The residue that stands out on this target is a phenylalanine in a loop, a greasy aromatic ring among polar and charged neighbours. The target is a bacterial NUDIX hydrolase, and the binder is a nanobody. Each effect on binding below is a computed judgement, taken from how well a structure prediction model rates the modelled interface; nothing here is measured, and whether any of these designs really binds is unknown.

Target sequence: MHAQPKLTVDAVVFDGEDRLLLIKRKSAPFKGYYALPGGFVEVGETVEQAACRELMEETGVTAKKPQLVGIYSAPGRDPRGHVVSIAFLMELTKATAKAGDDAAAAEFVTDWRSKQLAFDHNKIVSDAVALRRERRK

Starting nanobody sequence: QVQLQESGGGLVQAGGSLRLSCAASGSISGINMMTWYRQAPGKQREWVATMGFLGGKFYASSVEGRFTLSRDNAKNTVYLQMNSLKPEDTAVYYCNLVLVSQSYWGQGTQVTVSS

Predicted structure:
């Protein structure tokens, strides 16, 4: 019987001021570093539902119209083991997340281009930016 | 095809130092992430340190302050400088390279720290 990879999702959300929604990780690996909001897909939900759910749980932010950025499946991308992520670019539905949220370690970050992110999240963001530009043409 | 070769392991007394190297050969293009893992007998592979896609350096809490990553781009090599070694650091050390579409592993190098 072979071990199986685990499935996660990640959400890329920009606000109207070109800031990127990021969290600071509370657990190893990469504790204390910025990462995209995301988490494991639960049995009984679609990957799109998981992305929306994890976004709300981790950040208190809502977004809609998940648009596939890509599938990130390199076996070494996650130090915890073989973890595949499905990443979505999503449209912010409420711009009130400007205030600090004491319940979540989440913020809209201005200088996100220069921030080293956890895992392979810098690649995910780069791909999402490219997708975002295609939409704005 | 990319091949990775670790080197620099060996036997050292507690408090000593070693520098591990992970040299990549073959076709490499684009941005990459290089990670050191270690595995002690009877234990699961443990994350040690990562040189991320933008060159940021990340360390497991058990090694932070003692281990330092560096890179020689001309040699396509990442180094792990290991100082103040403890017997608990005894393990086979592996490097991993993540490219856009693939992941590559070296064969490992043994580090043994005697008390």
């Amino acid at each position: 019987m072979h071990a199986q990879p685990k499935l996660t999702v990640d959400a890329v959300v920009f606000d109207g001021e070109d800031r990127l929604l990021l969290i600071k990780r509370k657990s190893a690996p990469f504790k204390g570093y910025y990462a995209l909001p995301g988490g494991f897909v639960e049995v009984g939900e679609t990957v799109e539902q998981a992305a929306c759910r994890e976004l709300m749980e981790e950040t208190g932010v809502t977004a809609k119209k998940p648009q596939l950025v890509g599938i990130y499946s390199a076996p070494g991308r996650d130090p915890r083991g073989h973890v595949v992520s499905i990443a979505f670019l999503m449209e912010l539905t409420k711009a009130t997340a400007k205030a600090g949220d004491d319940a979540a370690a989440a913020e809209f970050v201005t200088d996100w281009r220069s921030k080293q992110l956890a895992f392979d999240h810098n690649k995910i963001v780069s791909d999402a930016v490219a997708l975002r530009r295609e939409r704005r043409k | 095809q990319v091949q990775l070769q670790e080197s620099g392991g060996g036997l050292v007394q507690a408090g000593g130092s070693l520098r591990l190297s992970c040299a990549a050969s073959g076709s490499i293009s684009g941005i990459n992430m290089m990670t050191w893992y270690r595995q002690a007998p009877g234990k699961q592979r443990e994350w040690v340190a990562t040189m991320g896609f933008l060159g940021g350096k990340f360390y497991a809490s058990s090694v932070e302050g003692r281990f330092t990553l560096s890179r020689d781009n001309a040699k396509n090599t990442v180094y792990l400088q290991m100082n103040s070694l403890k017997p608990e650091d005894t393990a086979v050390y592996y490097c991993n390279l993540v490219l856009v579409s693939q992941s590559y592993w070296g064969q490992g190098t043994q580090v043994t720290v005697s008390s």

Numbering simply counts along each chain, so the nanobody numbers aren't from an antibody scheme. That phenylalanine is the target's F30. Around it lie the target's P29, Y33 and P79, then a loop running from K115 to D120, a second loop from S73 to R77, and a helix with N122 and K123. In the starting nanobody, CDR2 does much of the work: F58 sits against F30, Y33 and Q116, while L54 rests on Q116 and N122 and its backbone hydrogen-bonds to Q116. G56 adds another backbone hydrogen bond to Q116. From CDR3, V98 touches A74 and G76, and S103 touches A74 and P75. M33 in CDR1 meets R77, and the framework's W47 meets P29 and P79.

The first variant carries three CDR2 mutations, G52Q, F53R and L54Y. It is predicted to bind much worse, so the starting design stays the current lead. In the lead, G52 only grazes the target's Q116, F53 lies against D120, and L54 holds Q116 and N122. With the mutations, the model can't place the nanobody reliably, so there are no new contacts to interpret. An arginine facing D120 looks attractive on charge alone, but it doesn't rescue this combination. A likely factor is the extra bulk of Q52 and Y54 where the loop runs close to Q116, though the three mutations can't be separated.

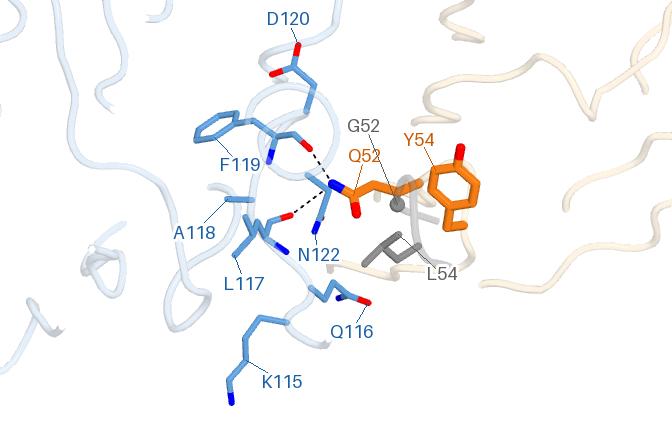
Close-up of L54Y and G52Q near the target's K115, Q116, D120 and N122, with the old side chains in gray, the new ones in orange and the target's residues in blue. Only one of the repeated predictions is pictured each time, with dashes for its possible hydrogen bonds; the text follows the consensus of the predictions, so the two can differ.

The next variant combines G52H, L54Y and G56N. Predicted binding is much weaker again, and the current lead is unchanged. G56 matters here through its backbone, which hydrogen-bonds to the target's Q116, and L54 makes a similar backbone bond as well as its side-chain contacts. Again no trustworthy placement comes out, so the fate of those bonds is unknown. Three larger side chains probably crowd this stretch, but which of them does the harm can't be told.

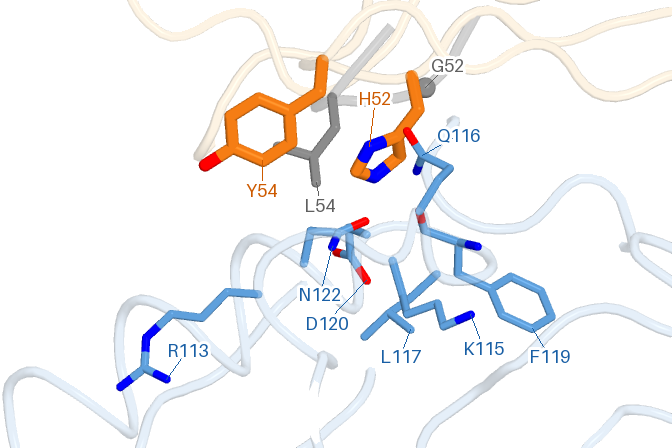
Close-up of L54Y and G52H laid onto the earlier design's pose, near the target's K115, Q116, D120 and N122.

Now a single mutation in the same loop, G52L. It is expected to leave affinity about where it was, and the current lead is kept without it. The new leucine does gain contacts, touching the target's F30 and Q116, which suits a greasy side chain beside an aromatic ring. Elsewhere, though, L54 loses N122, G56 loses its backbone hydrogen bond to Q116, and F58 lets go of Q116. The gains and losses plausibly cancel.

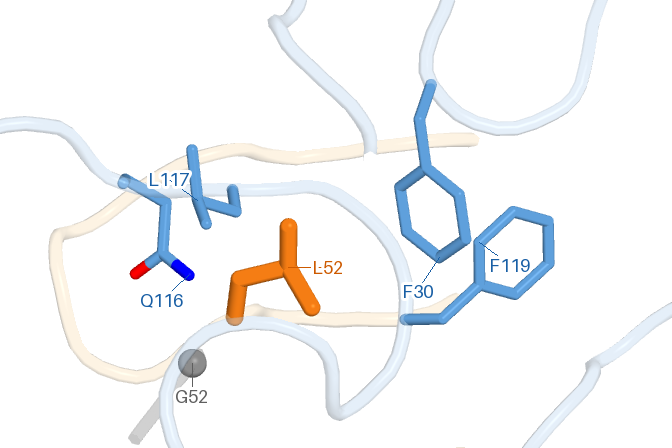
Close-up of G52L near the target's F30, Q116, L117 and F119.

In CDR3, the variant is S101N. It is predicted to bind better, and N101 is carried forward in the new current lead. S101 has no steady partner on the target, whereas N101 rests against Y72, a tyrosine on a strand. The simplest inference is reach: asparagine is longer than serine and still polar, so it can use a surface that serine leaves empty.

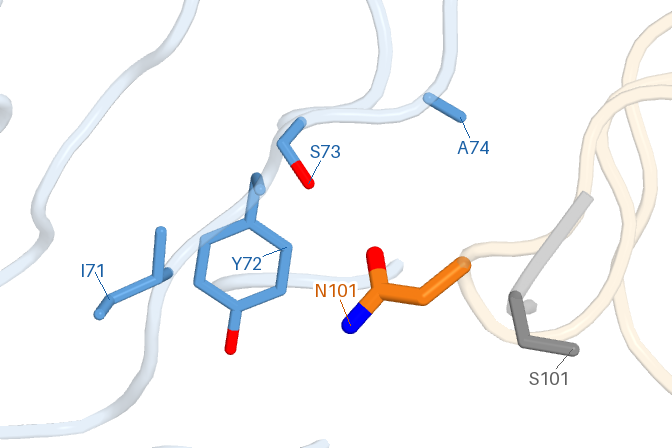
Close-up of S101N near the target's I71, Y72, S73 and A74.

The following variant brings together L54D, V98I and N101W. It is predicted to bind much worse, so the lead keeps L54, V98 and N101. In that lead, L54 touches the target's K115, Q116 and N122, V98 fits against A74 and G76, and N101 lies on Y72. The model finds no dependable placement for the variant. Aspartate gives up leucine's greasy surface, and tryptophan is far bulkier than asparagine; either could hurt, and the test doesn't separate them from the mild V98I.

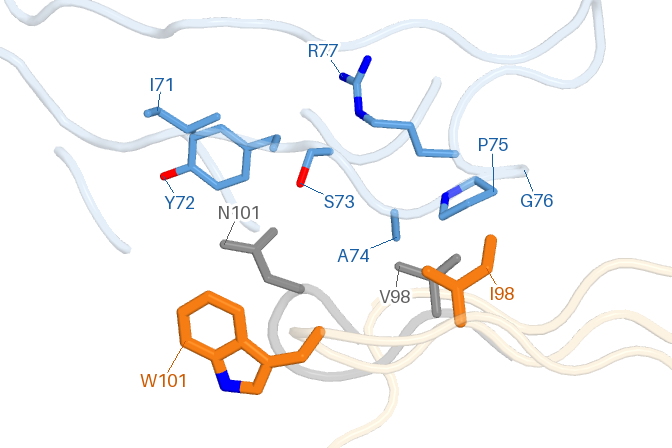
Close-up of V98I and N101W near the target's Y72, A74, P75 and G76.

Next come F58G in CDR2 and S103H in CDR3. Predicted binding is much weaker, and both original residues stay. F58 covers the target's F30, Y33 and Q116, and glycine has no side chain to do that. S103 sits on A74 and P75 and its side chain hydrogen-bonds to the backbone of P75, a spot where histidine is much larger. The pose is again unreliable, so the loss can't be assigned to one mutation.

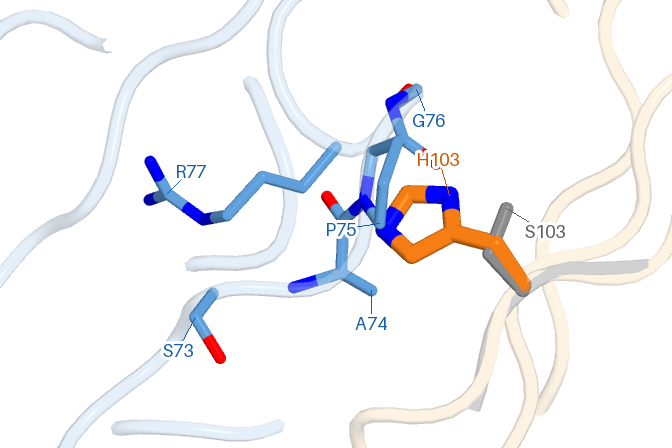
Close-up of S103H laid onto the earlier design's pose, near the target's S73, A74, P75 and G76.

L54Q tests position 54 alone. This one is expected to reduce affinity strongly, and the current lead stands. Glutamine is close to leucine in size but polar, and the target's K115, Q116 and N122 might seem to welcome that. The model instead loses confidence in the whole placement. The inference is that leucine's greasy character matters here, even with polar neighbours.

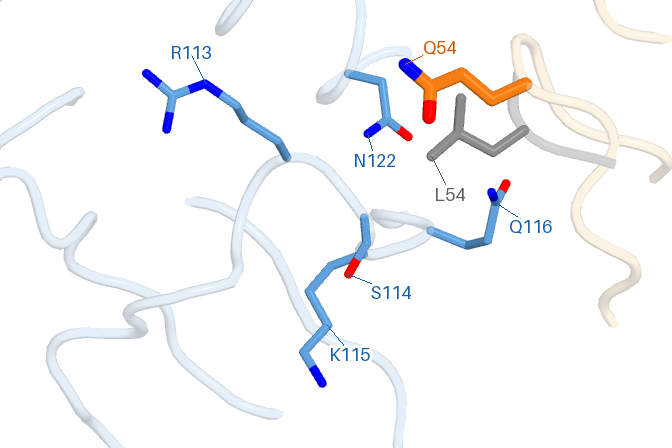
Close-up of L54Q near the target's S114, K115, Q116 and N122.

G52L returns, this time on the lead with N101 and together with V100D in CDR3. The pair is predicted to bind far better, and both mutations are carried forward. L52 again reaches F30 and Q116. V100 has only a glancing contact with the target's K123, while D100 forms a salt bridge with it, pairing opposite charges. The nanobody's I31 also picks up N122 and K123, and M33 picks up D120, while F53 loses D120 and K123 and L54 loses N122. Since G52L alone is roughly neutral in the starting design, D100 is a natural suspect, but V100D is never tried by itself, so the gain belongs to the pair.

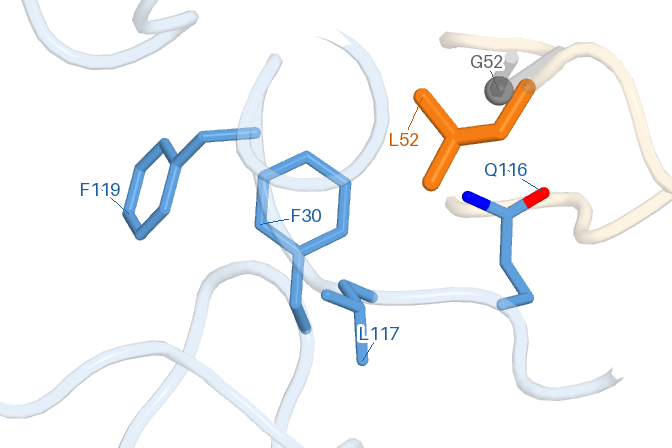
Close-up of G52L near the target's F30, Q116, L117 and F119.

On this stronger lead, the variant is L54E. It is predicted to bind much worse and is not kept. E54 still touches the target's Q116, but the backbone hydrogen bond that L54 makes there is gone. I31 also loses N122 and K123, and M33 loses R77, against one gain, L52 on Y33. Swapping a greasy side chain for a charged one seems to unsettle more than its own spot.

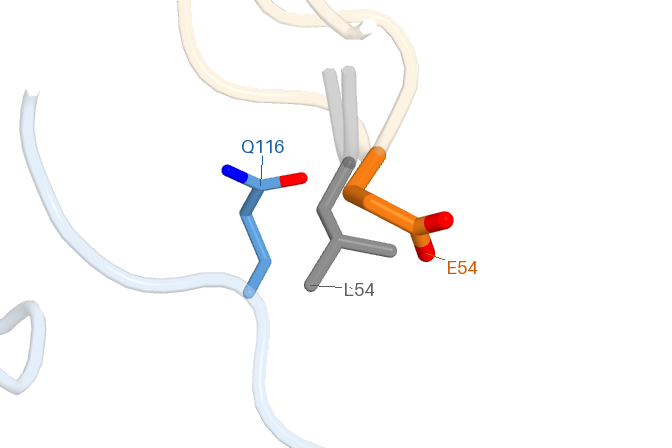
Close-up of L54E near the target's Q116, with the old binder laid onto the new pose.

The opposite charge comes next, with L54K. Predicted binding is weaker, though the drop is less severe than with glutamate, and L54 remains. K54 looks good locally: it keeps Q116, including the backbone hydrogen bond, and its side chain adds a hydrogen bond to the backbone of S114. Yet I31 loses N122 and K123, and M33 loses D120, while T50 gains F30. One new polar bond apparently doesn't repay those losses.

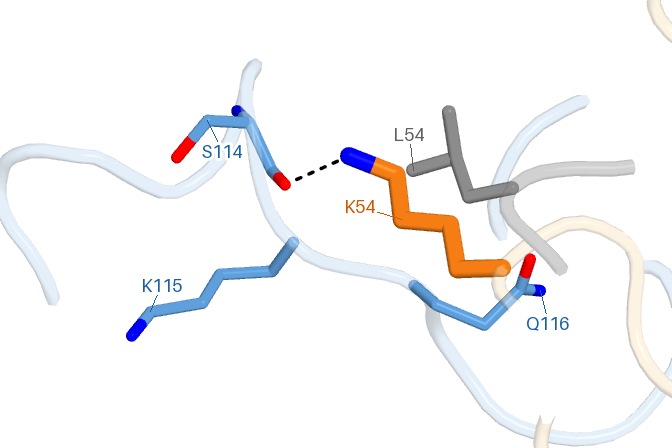
Close-up of L54K near the target's S114, K115 and Q116.

Another variant pairs L54Y with G55F. It is expected to bind much worse, and the lead is unchanged. G55 only skims the target's Q116, next to L54's well-used contact. The model gives no reliable pose with two aromatic rings in their place. Bulk is the likely problem, but the two mutations can't be told apart.

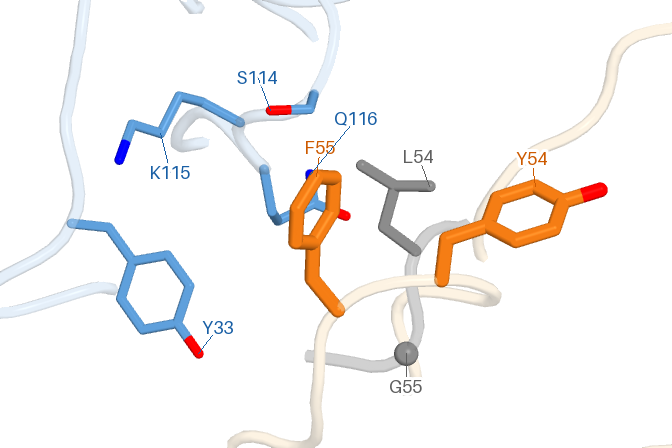
Close-up of G55F and L54Y laid onto the earlier design's pose, near the target's Y33, S114, K115 and Q116.

This variant spans all three CDRs: N32D, F58D and Q102R. It is predicted to bind better, and all three mutations join the current lead. N32 has no lasting partner, while D32 lies against the target's K123, where a negative charge makes sense. F58 gives up Y33, but D58 keeps F30, adds P29, and hydrogen-bonds through its side chain to the backbone of F30. R102 grazes A74 much as Q102 does, so its contacts show no benefit. W47, T50 and L52 gain P29, F30 and A118 respectively, while I31 loses N122 and K123 and F53 loses N122. The improvement is shared, with no way to divide it.

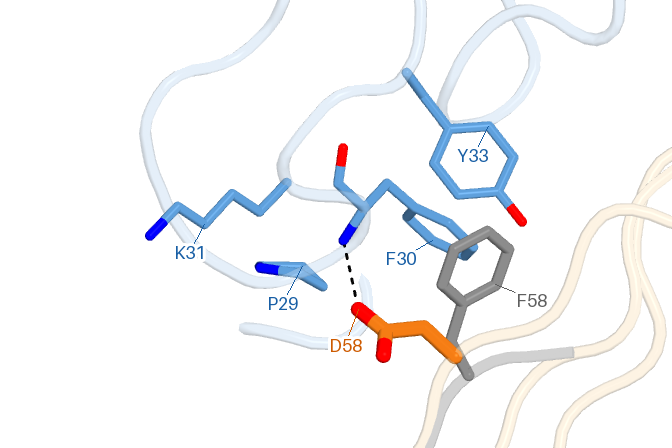
Close-up of F58D near the target's P29, F30, K31 and Y33.

M33F in CDR1 and N96P in CDR3 are tried together. Predicted binding is much weaker, so M33 and N96 stay. The contacts don't account for it well: F33 keeps the target's R77, F119 and D120 and even adds G76, while P96 loses only a faint touch on G76, and L52 trades A118 for Y33. Proline is a rigid residue and may disturb CDR3, but that is a guess.

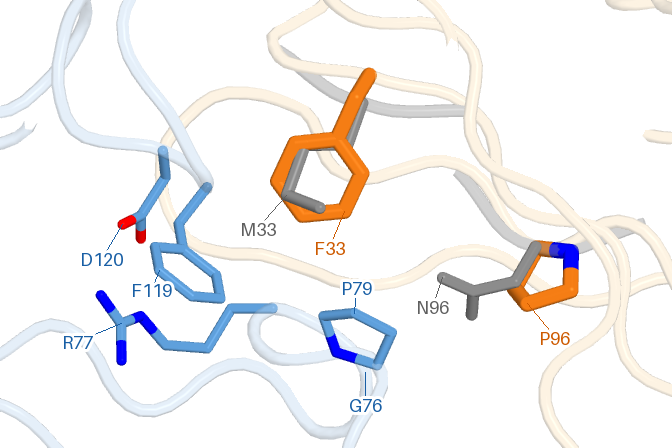
Close-up of M33F and N96P near the target's G76, R77, F119 and D120.

T50F is a single mutation in CDR2. It is predicted to bind much worse, and T50 is retained. F50 gathers more contacts than threonine, reaching P29 and P79 as well as F30. Meanwhile M33 loses F119 and D120 while gaining P79, and L52 swaps A118 for Y33. The large ring probably pushes its neighbours out of better positions.

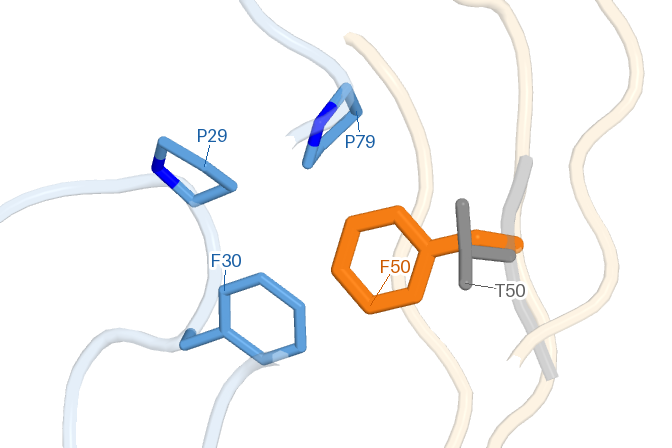
Close-up of T50F near the target's P29, F30 and P79.

Then there is L52T with D58Y and V98T. This variant is expected to lose a great deal of affinity, and the lead keeps L52, D58 and V98. In the lead, L52 covers F30, Q116, A118 and F119, D58 holds P29 and F30, and V98 sits on A74 and G76. The mutated nanobody has no dependable pose. Threonine is more polar than either leucine or valine, and tyrosine removes the negative charge at 58, so any of the three may contribute.

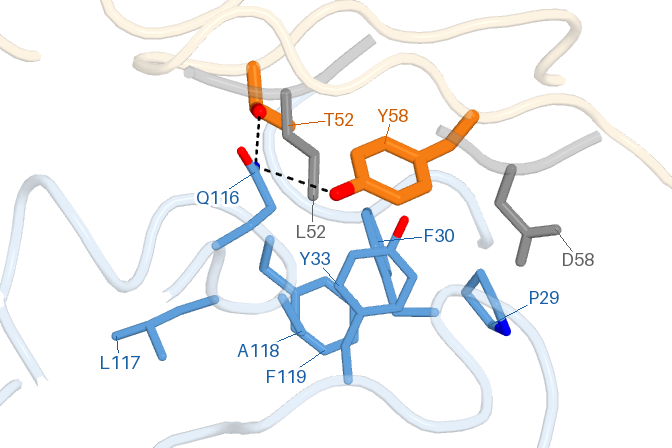
Close-up of L52T and D58Y near the target's P29, F30, Q116, A118 and F119.

So the best design overall is the starting nanobody with N32D, G52L, F58D, V100D, S101N and Q102R, and it is predicted to bind far better than the start.

Final nanobody sequence: QVQLQESGGGLVQAGGSLRLSCAASGSISGIDMMTWYRQAPGKQREWVATMLFLGGKDYASSVEGRFTLSRDNAKNTVYLQMNSLKPEDTAVYYCNLVLDNRSYWGQGTQVTVSS

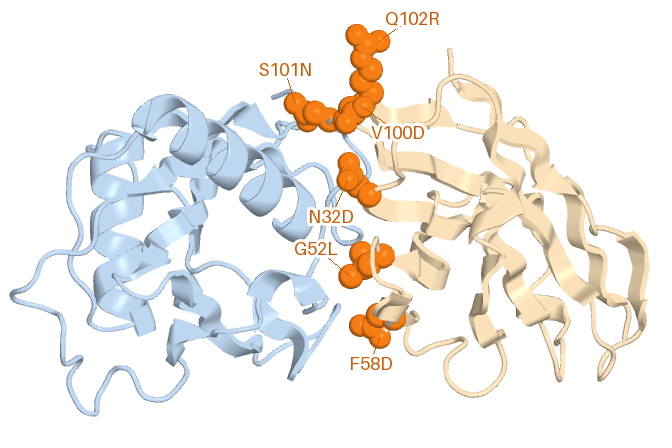
The whole final complex, with the target in pale blue, the binder in pale orange, and the side chains that differ from the start shown as orange spheres.

What does this target want, then? The predictions favor a greasy, medium-sized core in CDR2. Leucine at 54 is the firmest lesson: Q, E and K each do worse as single mutations, and variants with Y or D there fail too, though in company. Leucine at 52 suits F30 and the loop beside it, but its benefit shows only alongside D100. Keep 50 small, since phenylalanine there hurts by itself. Glycines at 55 and 56 look worth keeping for their backbone hydrogen bonds to Q116, with the caution that both were changed only in combinations.

Around that core, the target's K123 favors negative charge, from D100 and probably D32. At 58, aspartate can hydrogen-bond to the backbone of F30; glycine and tyrosine appear only in failing combinations. In CDR3, asparagine at 101 is a clear single gain: it rests on Y72 and, in the final model, also hydrogen-bonds to the backbone of I71 and S73. A small V98 and S103 fit the loop around A74 and P75, though their replacements were never tested alone. Above all, avoid judging a mutation by its own contacts: T50F and L54K both gain some locally, and both are predicted to bind worse.